# Mutations in an antibody Fv against a nuclear transport factor 2 family protein

The target is a nuclear transport factor 2 family protein from an unclassified Neptuniibacter.

Target sequence (residues written without a prefix): MDNWLSEYALALSQLNSENLSELSMHLADEVEFRDPFTHTFTHAEFIQVLDDMFNRLDDVRFDIHSHIQSDHMGVLQWTFYASNKYTGEIKFDGMSQVFADQEGKVTYHCDYWDASALMEKVPLMGRVIGFMRKRMSHQKAQV

Starting Fv (heavy chain H: and light chain L:, each numbered sequentially): VH: EVQLVESGGGLIQPGGSLRLSCVVSGFTVSDYRMSWIRQAPGKGLEWVSVISRGGSTLYADSVKGRFTISRDSSQNTLYLQMNSLRAEDTAVYYCARLSRRYGAWGQGTLVTVSS VL: DIQMTQSPSPLSASVGDRVTITCQASQDIKYYLNWYQQKPGKAPKLLIHDASTLQAGVPSRFSGSGSGTDFTFTISSLQPEDIATYYCQQAYRYHLTFGGGTKVEIK

Backbone model:
């Protein structure tokens, strides 16, 4: 149980369209997943989110840079890479909060990343988001 | 041994309120996803509400805004607060611990909404 | 919501008969399908998960098959103690919807 997070991090870093079942072995039956767009409450939903990601994106990779475990809770620091013909290359940094049960199975996985950076790559939405970020940027206005 | 025991059912007029309780034993209520399922007399099973291990709550459209699921780990109890009750809410209400590969249910408590 | 359509309902059969119940989901739920047995006056009991995997202690006369949208539950040789209502239940989405139930009776 002491190294459940490092095993999970390794599984995520090796994730591809052919090994989703191997990630599944690290998950509790009722794993809950959350990110800026999605909140799932079943194992099926989480696996589907990952499967959809691989079906819609090319060259998908998670680089896990570091992880910190405190008993049943952990934090991952990563960079996500992907591409497709509509958005081009996709790269963003993020962090995850992860919880595990007494058997080391992940029960909760929440991704934190800046969704507005991704939304800016959608042609119409990107112009709206970019405009609002300029108006809301205190660092540029205050320096 | 896992046990779930519902209580708080009864006869109530339309527009009334009831709070159902489910005392669990053999596990801690906050360690698992917990559900309320109901069954109208002579009818099938209908999902009502769920509270996740992390405390997120979800409701069927038919009860959203009127029912509230909650839990109290110190009493090891799951609750369903039912407000603005309607005749169509008449059912046996089951407390359940459900997952992809597990299902433990109480014996249910009857709620009758009638004038 | 994912709609679960179950047939037949009701079903009458003799002891020893092969009983088949079907369940159709309104969308692809892969193999995330459970079967429950509910005897009169009792809470439901999980028999089968992941479409075809029997729970521990469930007799081998019970079986399940299918994937995607179409699922089948079979009792290979009906016994008197199998008189119950059987429900399919999708475990794909958080609002765990159930089929309408199939009451199995001895004729």
């Amino acid at each position: 149980m002491d190294n459940w997070l490092s095993e999970y991090a390794l599984a995520l870093s090796q994730l591809n369209s052919e090994n989703l079942s191997e990630l599944s072995m690290h998950l509790a039956d009722e794993v809950e997943f959350r990110d800026p767009f999605t909140h799932t409450f079943t194992h099926a939903e989480f696996i589907q989110v990952l499967d959809d990601m691989f079906n819609r994106l090319d060259d998908v990779r998670f680089d896990i840079h570091s992880h910190i475990q405190s008993d049943h809770m952990g934090v991952l620091q990563w960079t996500f890479y992907a591409s497709n013909k509509y958005t081009g290359e996709i790269k963003f940094d993020g962090m995850s909060q992860v919880f595990a049960d007494q058997e080391g199975k992940v029960t909760y996985h929440c991704d934190y990343w800046d969704a507005s950076a991704l939304m800016e790559k959608v042609p119409l939405m990107g112009r709206v988001i970019g405009f609002m970020r300029k108006r809301m940027s205190h660092q540029k206005a205050q320096v | 041994e896992v046990q779930l025991v519902e209580s708080g059912g009864g006869l109530i007029q339309p527009g009334g309120s009831l709070r159902l309780s489910c005392v669990v034993s053999g596990f801690t209520v906050s360690d698992y996803r917990m559900s309320w399922i109901r069954q109208a007399p002579g009818k099938g099973l209908e999902w009502v509400s769920v509270i996740s291990r992390g405390g997120s709550t979800l409701y069927a459209d038919s009860v959203k805004g009127r029912f509230t699921i909650s839990r109290d780990s110190s009493q090891n109890t799951l609750y369903l607060q039912m407000n603005s009750l309607r005749a169509e809410d008449t059912a046996v209400y089951y407390c359940a611990r459900l997952s992809r590969r597990y299902g433990a249910w109480g014996q249910g408590t009857l709620v009758t909404v009638s004038s | 919501d994912i709609q679960m359509t179950q047939s037949p309902s009701p079903l009458s059969a003799s002891v020893g008969d092969r009983v088949t119940i079907t369940c159709q989901a309104s969308q692809d739920i892969k193999y995330y399908l459970n079967w429950y047995q509910q005897k009169p006056g009792k809470a439901p009991k999980l028999l089968i998960h992941d479409a075809s995997t029997l729970q521990a202690g469930v007799p081998s006369r019970f079986s399940g098959s299918g994937s995607g949208t179409d699922f089948t539950f079979t009792i290979s040789s009906l016994q008197p103690e199998d008189i119950a209502t059987y429900y399919c239940q999708q475990a794909y989405r958080y609002h765990l919807t159930f089929g309408g139930g199939t009451k199995v009776e001895i004729k």

Every structure and effect on binding described here is computed, not measured.

## Candidate 1: methionine in place of H:Gly54

H:Gly54, in CDR-H2, only grazes the target's Glu32. What methionine does, basically, is give a large boost to predicted binding over the starting Fv.

The new side chain lies against Glu32, Phe99 and Tyr108 on the target's strands. Flexible and nonpolar, it probably covers an aromatic patch that glycine cannot reach. This becomes the best design so far.

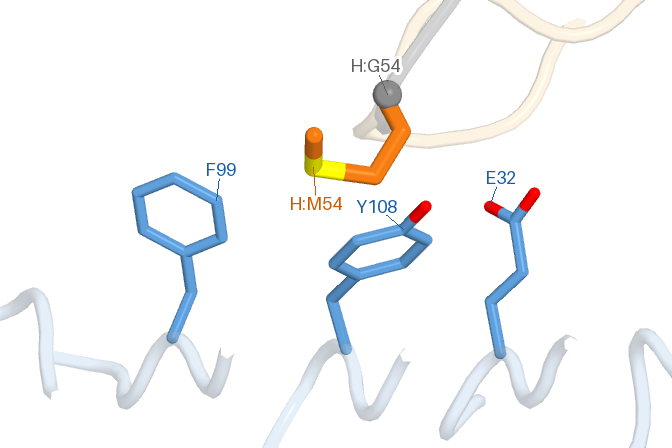
Methionine (new side chain, orange) in place of H:Gly54 (old residue, gray), with target Glu32, Phe99 and Tyr108 in blue. In every panel, a dashed line is a polar contact in that particular model; the text counts only contacts that most of the models share.

## Candidate 2: tryptophan in place of H:Arg53, arginine in place of H:Ser99, isoleucine in place of H:Arg101

H:Arg53 in CDR-H2 rests on target Thr107. In CDR-H3, H:Ser99 brushes Asp29 and Glu30, and H:Arg101 forms a salt bridge with Asp29. Predicted affinity with all three mutations: much worse.

No reliable pose emerges, so contacts cannot explain the loss. The mutations are dropped.

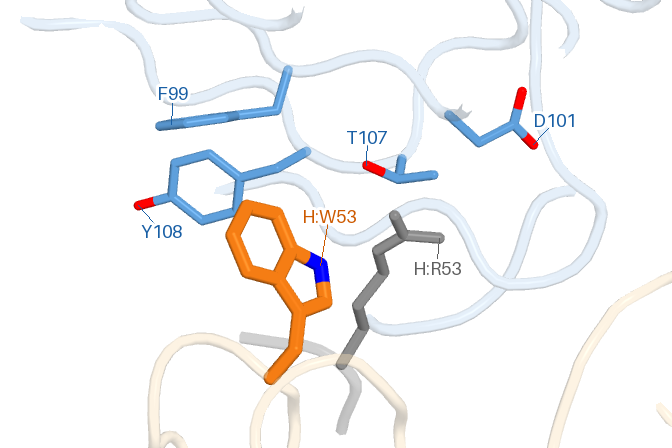
Tryptophan in place of H:Arg53, with target Phe99, Asp101, Thr107 and Tyr108.

## Candidate 3: methionine in place of H:Leu58, lysine in place of L:Tyr94

H:Leu58 in CDR-H2 and L:Tyr94 in CDR-L3 both lean on target Phe41, and the tyrosine's backbone hydrogen-bonds to Glu45. If this pair is introduced, binding is expected to weaken.

Those contacts all survive, and the lysine also lies along Glu45, so the cause is not evident. Neither mutation is kept.

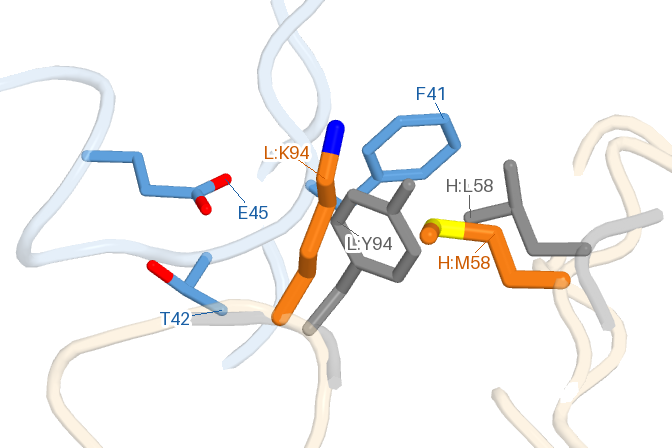
Lysine in place of L:Tyr94 and methionine in place of H:Leu58, with target Phe41, Thr42 and Glu45.

## Candidate 4: threonine in place of H:Ser52

H:Ser52, in CDR-H2, hydrogen-bonds to target Glu32. The threonine mutant is predicted to bind about as well as the best design so far.

Threonine keeps the hydroxyl and the bond, which likely explains the tie. H:Arg33 gains a hydrogen bond to the Glu30 backbone, while H:Ser56 loses touch with Phe41. The mutation is not adopted.

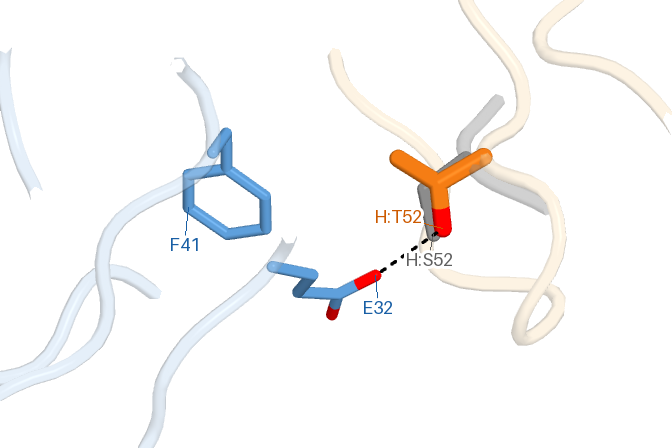
Threonine in place of H:Ser52, with target Glu32 and Phe41.

## Candidate 5: serine in place of H:Arg100, tyrosine in place of L:Ala91, leucine in place of L:Tyr92

H:Arg100 in CDR-H3 forms a salt bridge with target Asp29 and touches His43. In CDR-L3, L:Ala91 skims Thr42 and Ala44, while L:Tyr92 covers Ala44 and hydrogen-bonds to Gln48 and, through its backbone, Thr42. What these mutations do is sharply reduce predicted binding.

H:Ser100 offers Asp29 only a hydrogen bond, L:Leu92 loses Gln48, and L:Tyr91 adds no real contact. The H:Arg101 salt bridge and the bond from L:Tyr32 to His43 also disappear. The lost charge pairing probably contributes, though no mutation is isolated. All three are dropped.

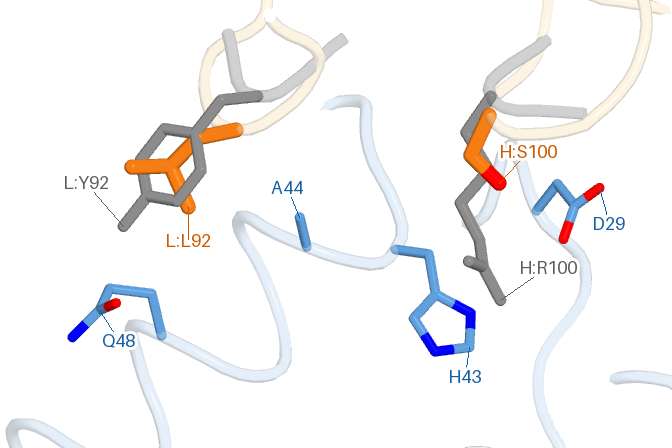
Leucine in place of L:Tyr92 and serine in place of H:Arg100, with target Asp29, His43, Ala44 and Gln48.

## Candidate 6: isoleucine in place of L:Tyr32

L:Tyr32, in CDR-L1, hydrogen-bonds to His43 and sits against Ala44 on a target helix. Modelled affinity with isoleucine: worse.

Shorter and without a hydroxyl, isoleucine scarcely reaches Ala44. H:Arg100 gains a backbone bond to Glu30 but loses its salt bridge and its His43 contact, and L:Lys30 loses a bond to Gln48. The tyrosine, which seems to steady its neighbours, stays.

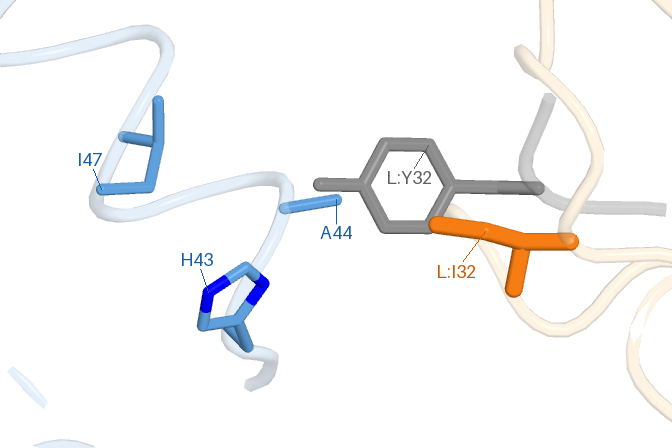
Isoleucine in place of L:Tyr32, with target His43, Ala44 and Ile47.

## Candidate 7: isoleucine in place of H:Arg100, lysine in place of L:Tyr92

H:Arg100 engages target Asp29 and His43, and L:Tyr92 engages Thr42, Ala44 and Gln48. If both are replaced, binding is predicted to weaken greatly.

The complex has no dependable pose. Isoleucine's inability to pair with Asp29 is one plausible cause, but the two effects cannot be separated. Both mutations are discarded.

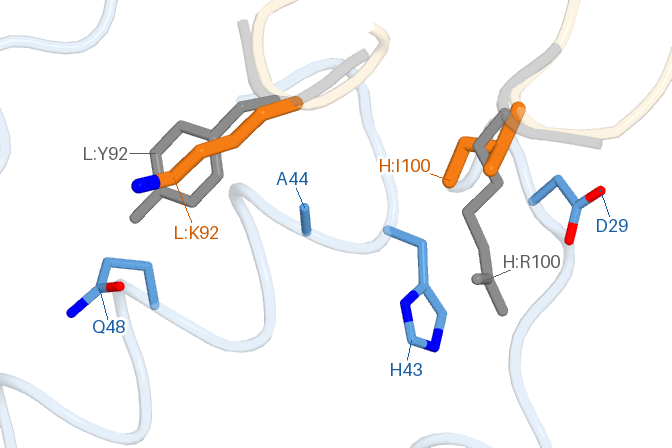
Lysine in place of L:Tyr92 and isoleucine in place of H:Arg100, with target Asp29, His43, Ala44 and Gln48.

## Candidate 8: tyrosine in place of H:Arg33, serine in place of H:Arg101, threonine in place of L:Arg93

H:Arg33 in CDR-H1 touches target Glu30 and hydrogen-bonds to the Phe41 backbone. H:Arg101 pairs with Asp29, and L:Arg93 in CDR-L3 lies against Glu45. The triple mutant is expected to bind more avidly than the best design so far.

H:Tyr33 contacts Glu30 and Phe41 and bonds to the backbones of Glu32 and Phe41. H:Ser101 hydrogen-bonds to Asp29 through both side chain and backbone, and L:Thr93 still meets Glu45. New bonds also join H:Ser99 to Asp29 and the H:Arg100 backbone to Glu30. This network may outweigh the lost salt bridge, but credit belongs to the set. All three are carried forward.

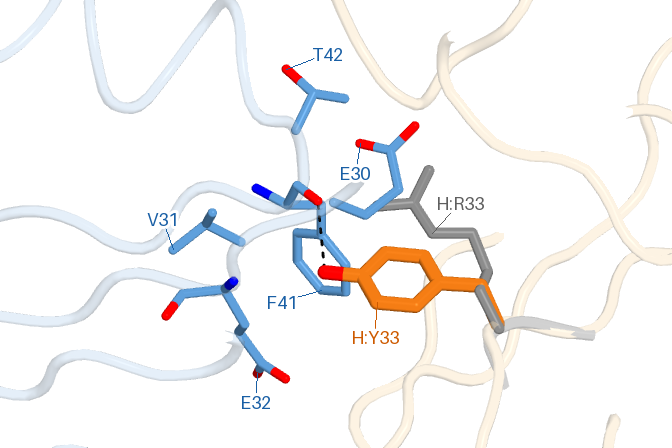
Tyrosine in place of H:Arg33, with target Glu30, Val31, Glu32, Phe41 and Thr42.

## Candidate 9: threonine in place of L:Tyr94

L:Tyr94 now rests against target Phe41 and Thr42. What threonine does, basically, is leave predicted binding as it was.

It keeps Phe41 and gives up Thr42, suggesting that the aromatic ring is dispensable here. The design retains tyrosine.

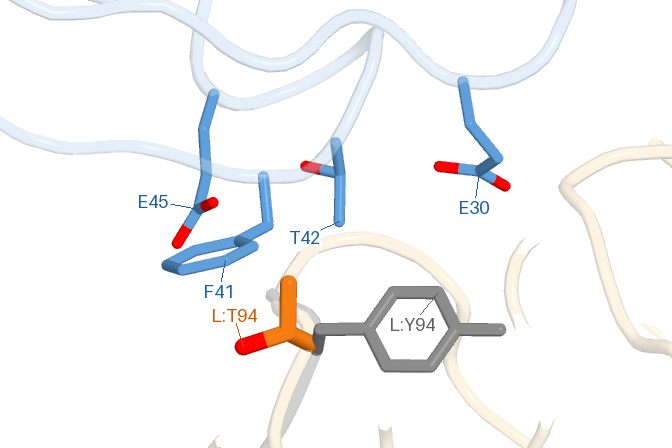
Threonine in place of L:Tyr94, with target Glu30, Phe41, Thr42 and Glu45.

## Candidate 10: tyrosine in place of H:Ser52, serine in place of L:Lys30, histidine in place of L:Thr93

H:Ser52 bonds to target Glu32 and touches Phe41, L:Lys30 in CDR-L1 bonds to Gln48, and L:Thr93 contacts Glu45. Computed affinity with these mutations: worse.

L:His93 hydrogen-bonds to Glu45, but H:Tyr52 keeps only Phe41 and L:Ser30 makes no lasting contact. The bonds from H:Ser56 to Glu32 and L:Tyr32 to His43 also go. These losses likely outweigh the gain, and the set is dropped.

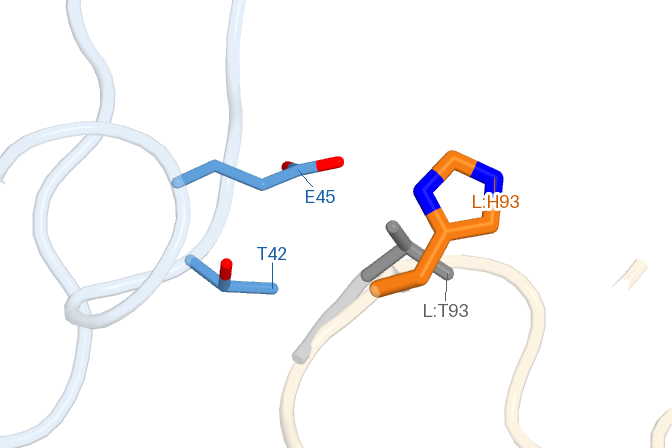
Histidine in place of L:Thr93, with target Thr42 and Glu45.

## Candidate 11: leucine in place of L:Tyr92, asparagine in place of L:Thr93

L:Tyr92 meets target Thr42, Ala44 and Gln48, and L:Thr93 meets Glu45. If this pair is introduced, binding is expected to weaken.

Asparagine preserves the Glu45 contact, but leucine retains only the backbone bond to Thr42, and L:Tyr32 loses its bond to His43. Leucine's shorter reach and missing hydroxyl look the likelier cause, though it is not tested alone. Neither is kept.

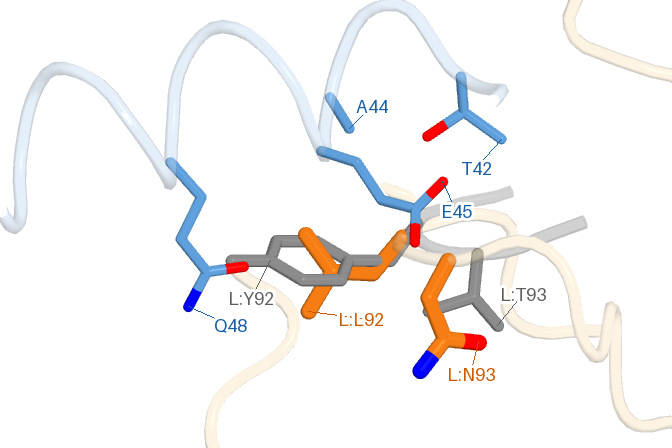
Leucine in place of L:Tyr92 and asparagine in place of L:Thr93, with target Thr42, Ala44, Glu45 and Gln48.

## Candidate 12: arginine in place of L:Tyr32

L:Tyr32 bonds to target His43 and lies against Ala44. The arginine mutant is predicted to bind far less avidly than the best design so far.

Arginine merely grazes Ala44, H:Arg100 leaves His43, and H:Ser99 loses its bond to Asp29. As with isoleucine, the missing feature appears to be a rigid ring that presents a hydroxyl to His43. Tyrosine stays.

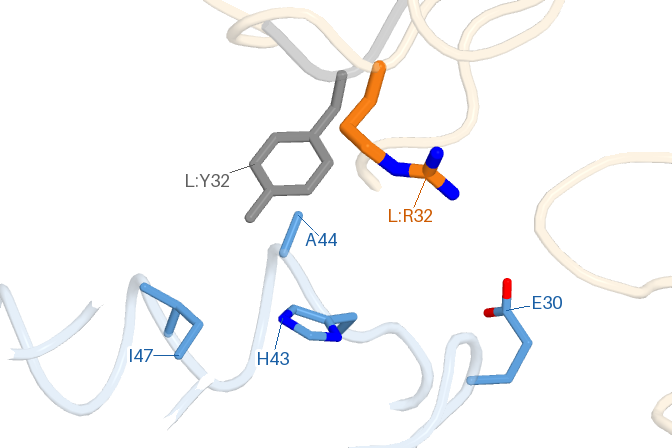
Arginine in place of L:Tyr32, with target Glu30, His43, Ala44 and Ile47.

## Candidate 13: leucine in place of H:Tyr33, asparagine in place of H:Ser52, histidine in place of H:Ser101

H:Tyr33 hydrogen-bonds to the target backbone at Glu32 and Phe41, H:Ser52 to Glu32, and H:Ser101 to Asp29. What these mutations do is greatly reduce predicted binding.

The pose is too uncertain to read contacts from. Each mutation removes a bonding hydroxyl, which may be the reason. None is kept.

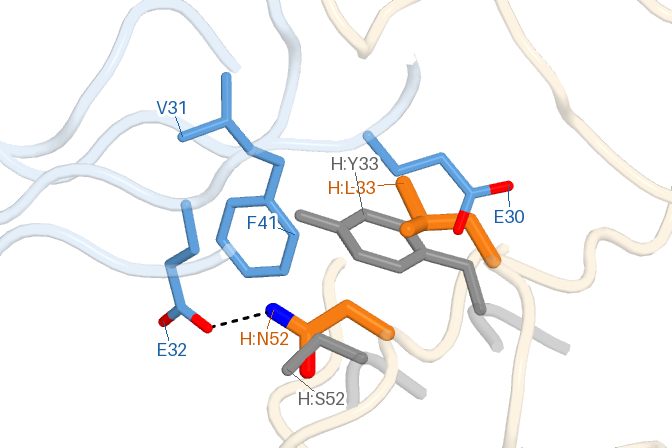
Leucine in place of H:Tyr33 and asparagine in place of H:Ser52, with target Glu30, Val31, Glu32 and Phe41.

## Candidate 14: aspartate in place of H:Ser52, threonine in place of H:Ser56

Both CDR-H2 serines hydrogen-bond to target Glu32 and touch Phe41. Predicted affinity with the pair replaced: much worse.

H:Asp52 puts a negative charge beside Glu32, and H:Thr56 has no stable contact. The binder shifts, and H:Met54 loses Glu32 and Phe99. Repulsion between the carboxylates is the likely cause, although threonine may contribute. Both are discarded.

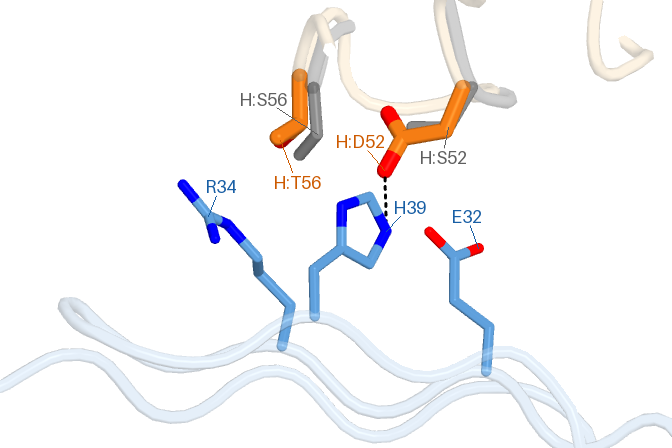
Threonine in place of H:Ser56 and aspartate in place of H:Ser52, with the old binder laid onto the new pose, beside target Glu32, Arg34 and His39.

## Candidate 15: threonine in place of H:Ser52, proline in place of L:His95

H:Ser52 contacts target Glu32 and Phe41, while L:His95 in CDR-L3 has no consistent target contact. If these two mutations are introduced, binding is predicted to improve.

Threonine keeps serine's contacts and fits more closely against Glu32, while proline stays off the target. L:Tyr32 settles against His43, L:Thr93 gains a hydrogen bond to Glu45, and H:Ser56 leaves Phe41. Threonine alone makes little difference in candidate 4, so proline may help by stiffening its loop, but the surrounding design has changed since then. Both are carried forward.

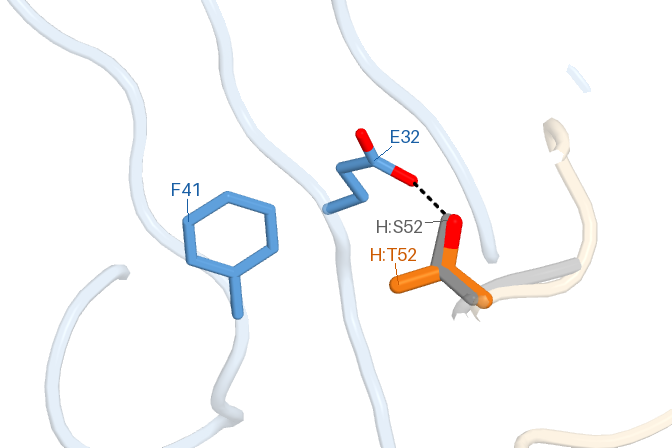
Threonine in place of H:Ser52, with target Glu32 and Phe41.

## Candidate 16: serine in place of L:Ala91

L:Ala91 lightly brushes target Thr42 and Ala44. The serine mutant is expected to bind much as the best design so far does.

Serine only skims Thr42, and its hydroxyl apparently finds no partner on the target. Alanine stays.

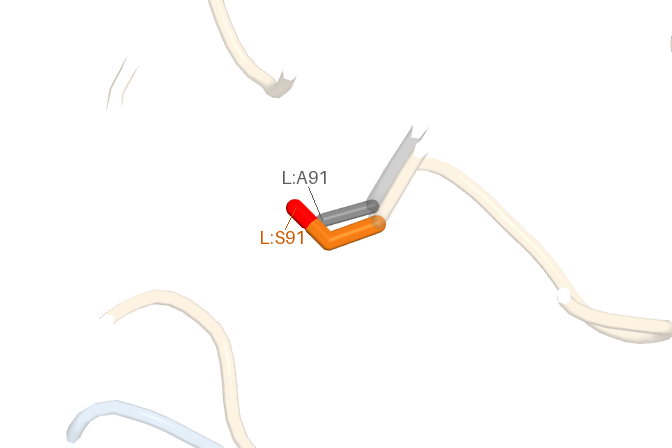
Serine in place of L:Ala91, with no target residue near enough to draw.

## The final design and what the target wants

Candidate 15 is the best overall, with a confidently modelled interface and far better predicted binding than the starting Fv. It carries the new residues H:Tyr33, H:Thr52, H:Met54, H:Ser101, L:Thr93 and L:Pro95.

Final sequence: VH: EVQLVESGGGLIQPGGSLRLSCVVSGFTVSDYYMSWIRQAPGKGLEWVSVITRMGSTLYADSVKGRFTISRDSSQNTLYLQMNSLRAEDTAVYYCARLSRSYGAWGQGTLVTVSS VL: DIQMTQSPSPLSASVGDRVTITCQASQDIKYYLNWYQQKPGKAPKLLIHDASTLQAGVPSRFSGSGSGTDFTFTISSLQPEDIATYYCQQAYTYPLTFGGGTKVEIK

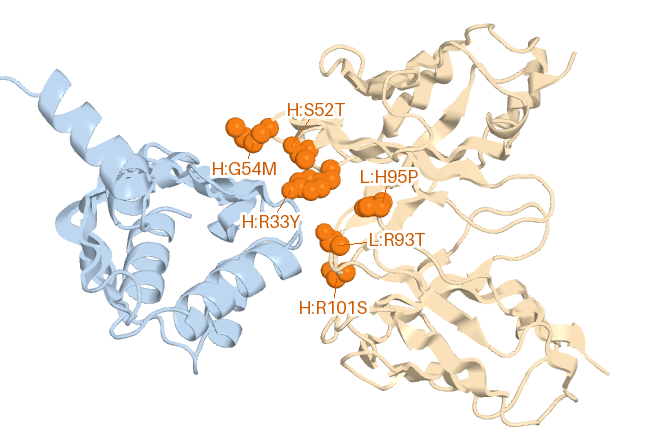
The final complex, with the target in pale blue, the binder in pale orange and the side chains that differ from the start as orange spheres.

The predictions favor nonpolar cover for the target's Phe99 and Tyr108, supplied by H:Met54, the only gain traced to a single mutation. At the acidic Asp29, Glu30 and Glu32, they favor hydroxyl groups: tyrosine at H:33, serine or threonine at H:52, and serines at H:56, H:99 and H:101. H:Arg100 provides the salt bridge to Asp29, but further positive charge seems unnecessary, since one improved candidate sheds three arginines.

Along the target helix, the predictions favor tyrosines at L:32 and L:92, which rest on Ala44 and hydrogen-bond to His43 and Gln48 respectively, with L:Thr93 bonding to Glu45. Target Phe41 is surrounded by H:Tyr33, H:Thr52, H:Leu58 and L:Tyr94. Threonine at L:94 and serine at L:91 are tolerated.

The predictions disfavor isoleucine or arginine at L:32. On the evidence of combined mutations only, they also disfavor replacing H:Arg100 or L:Tyr92, and placing a bulky or negatively charged side chain at H:52, beside the target's Glu32.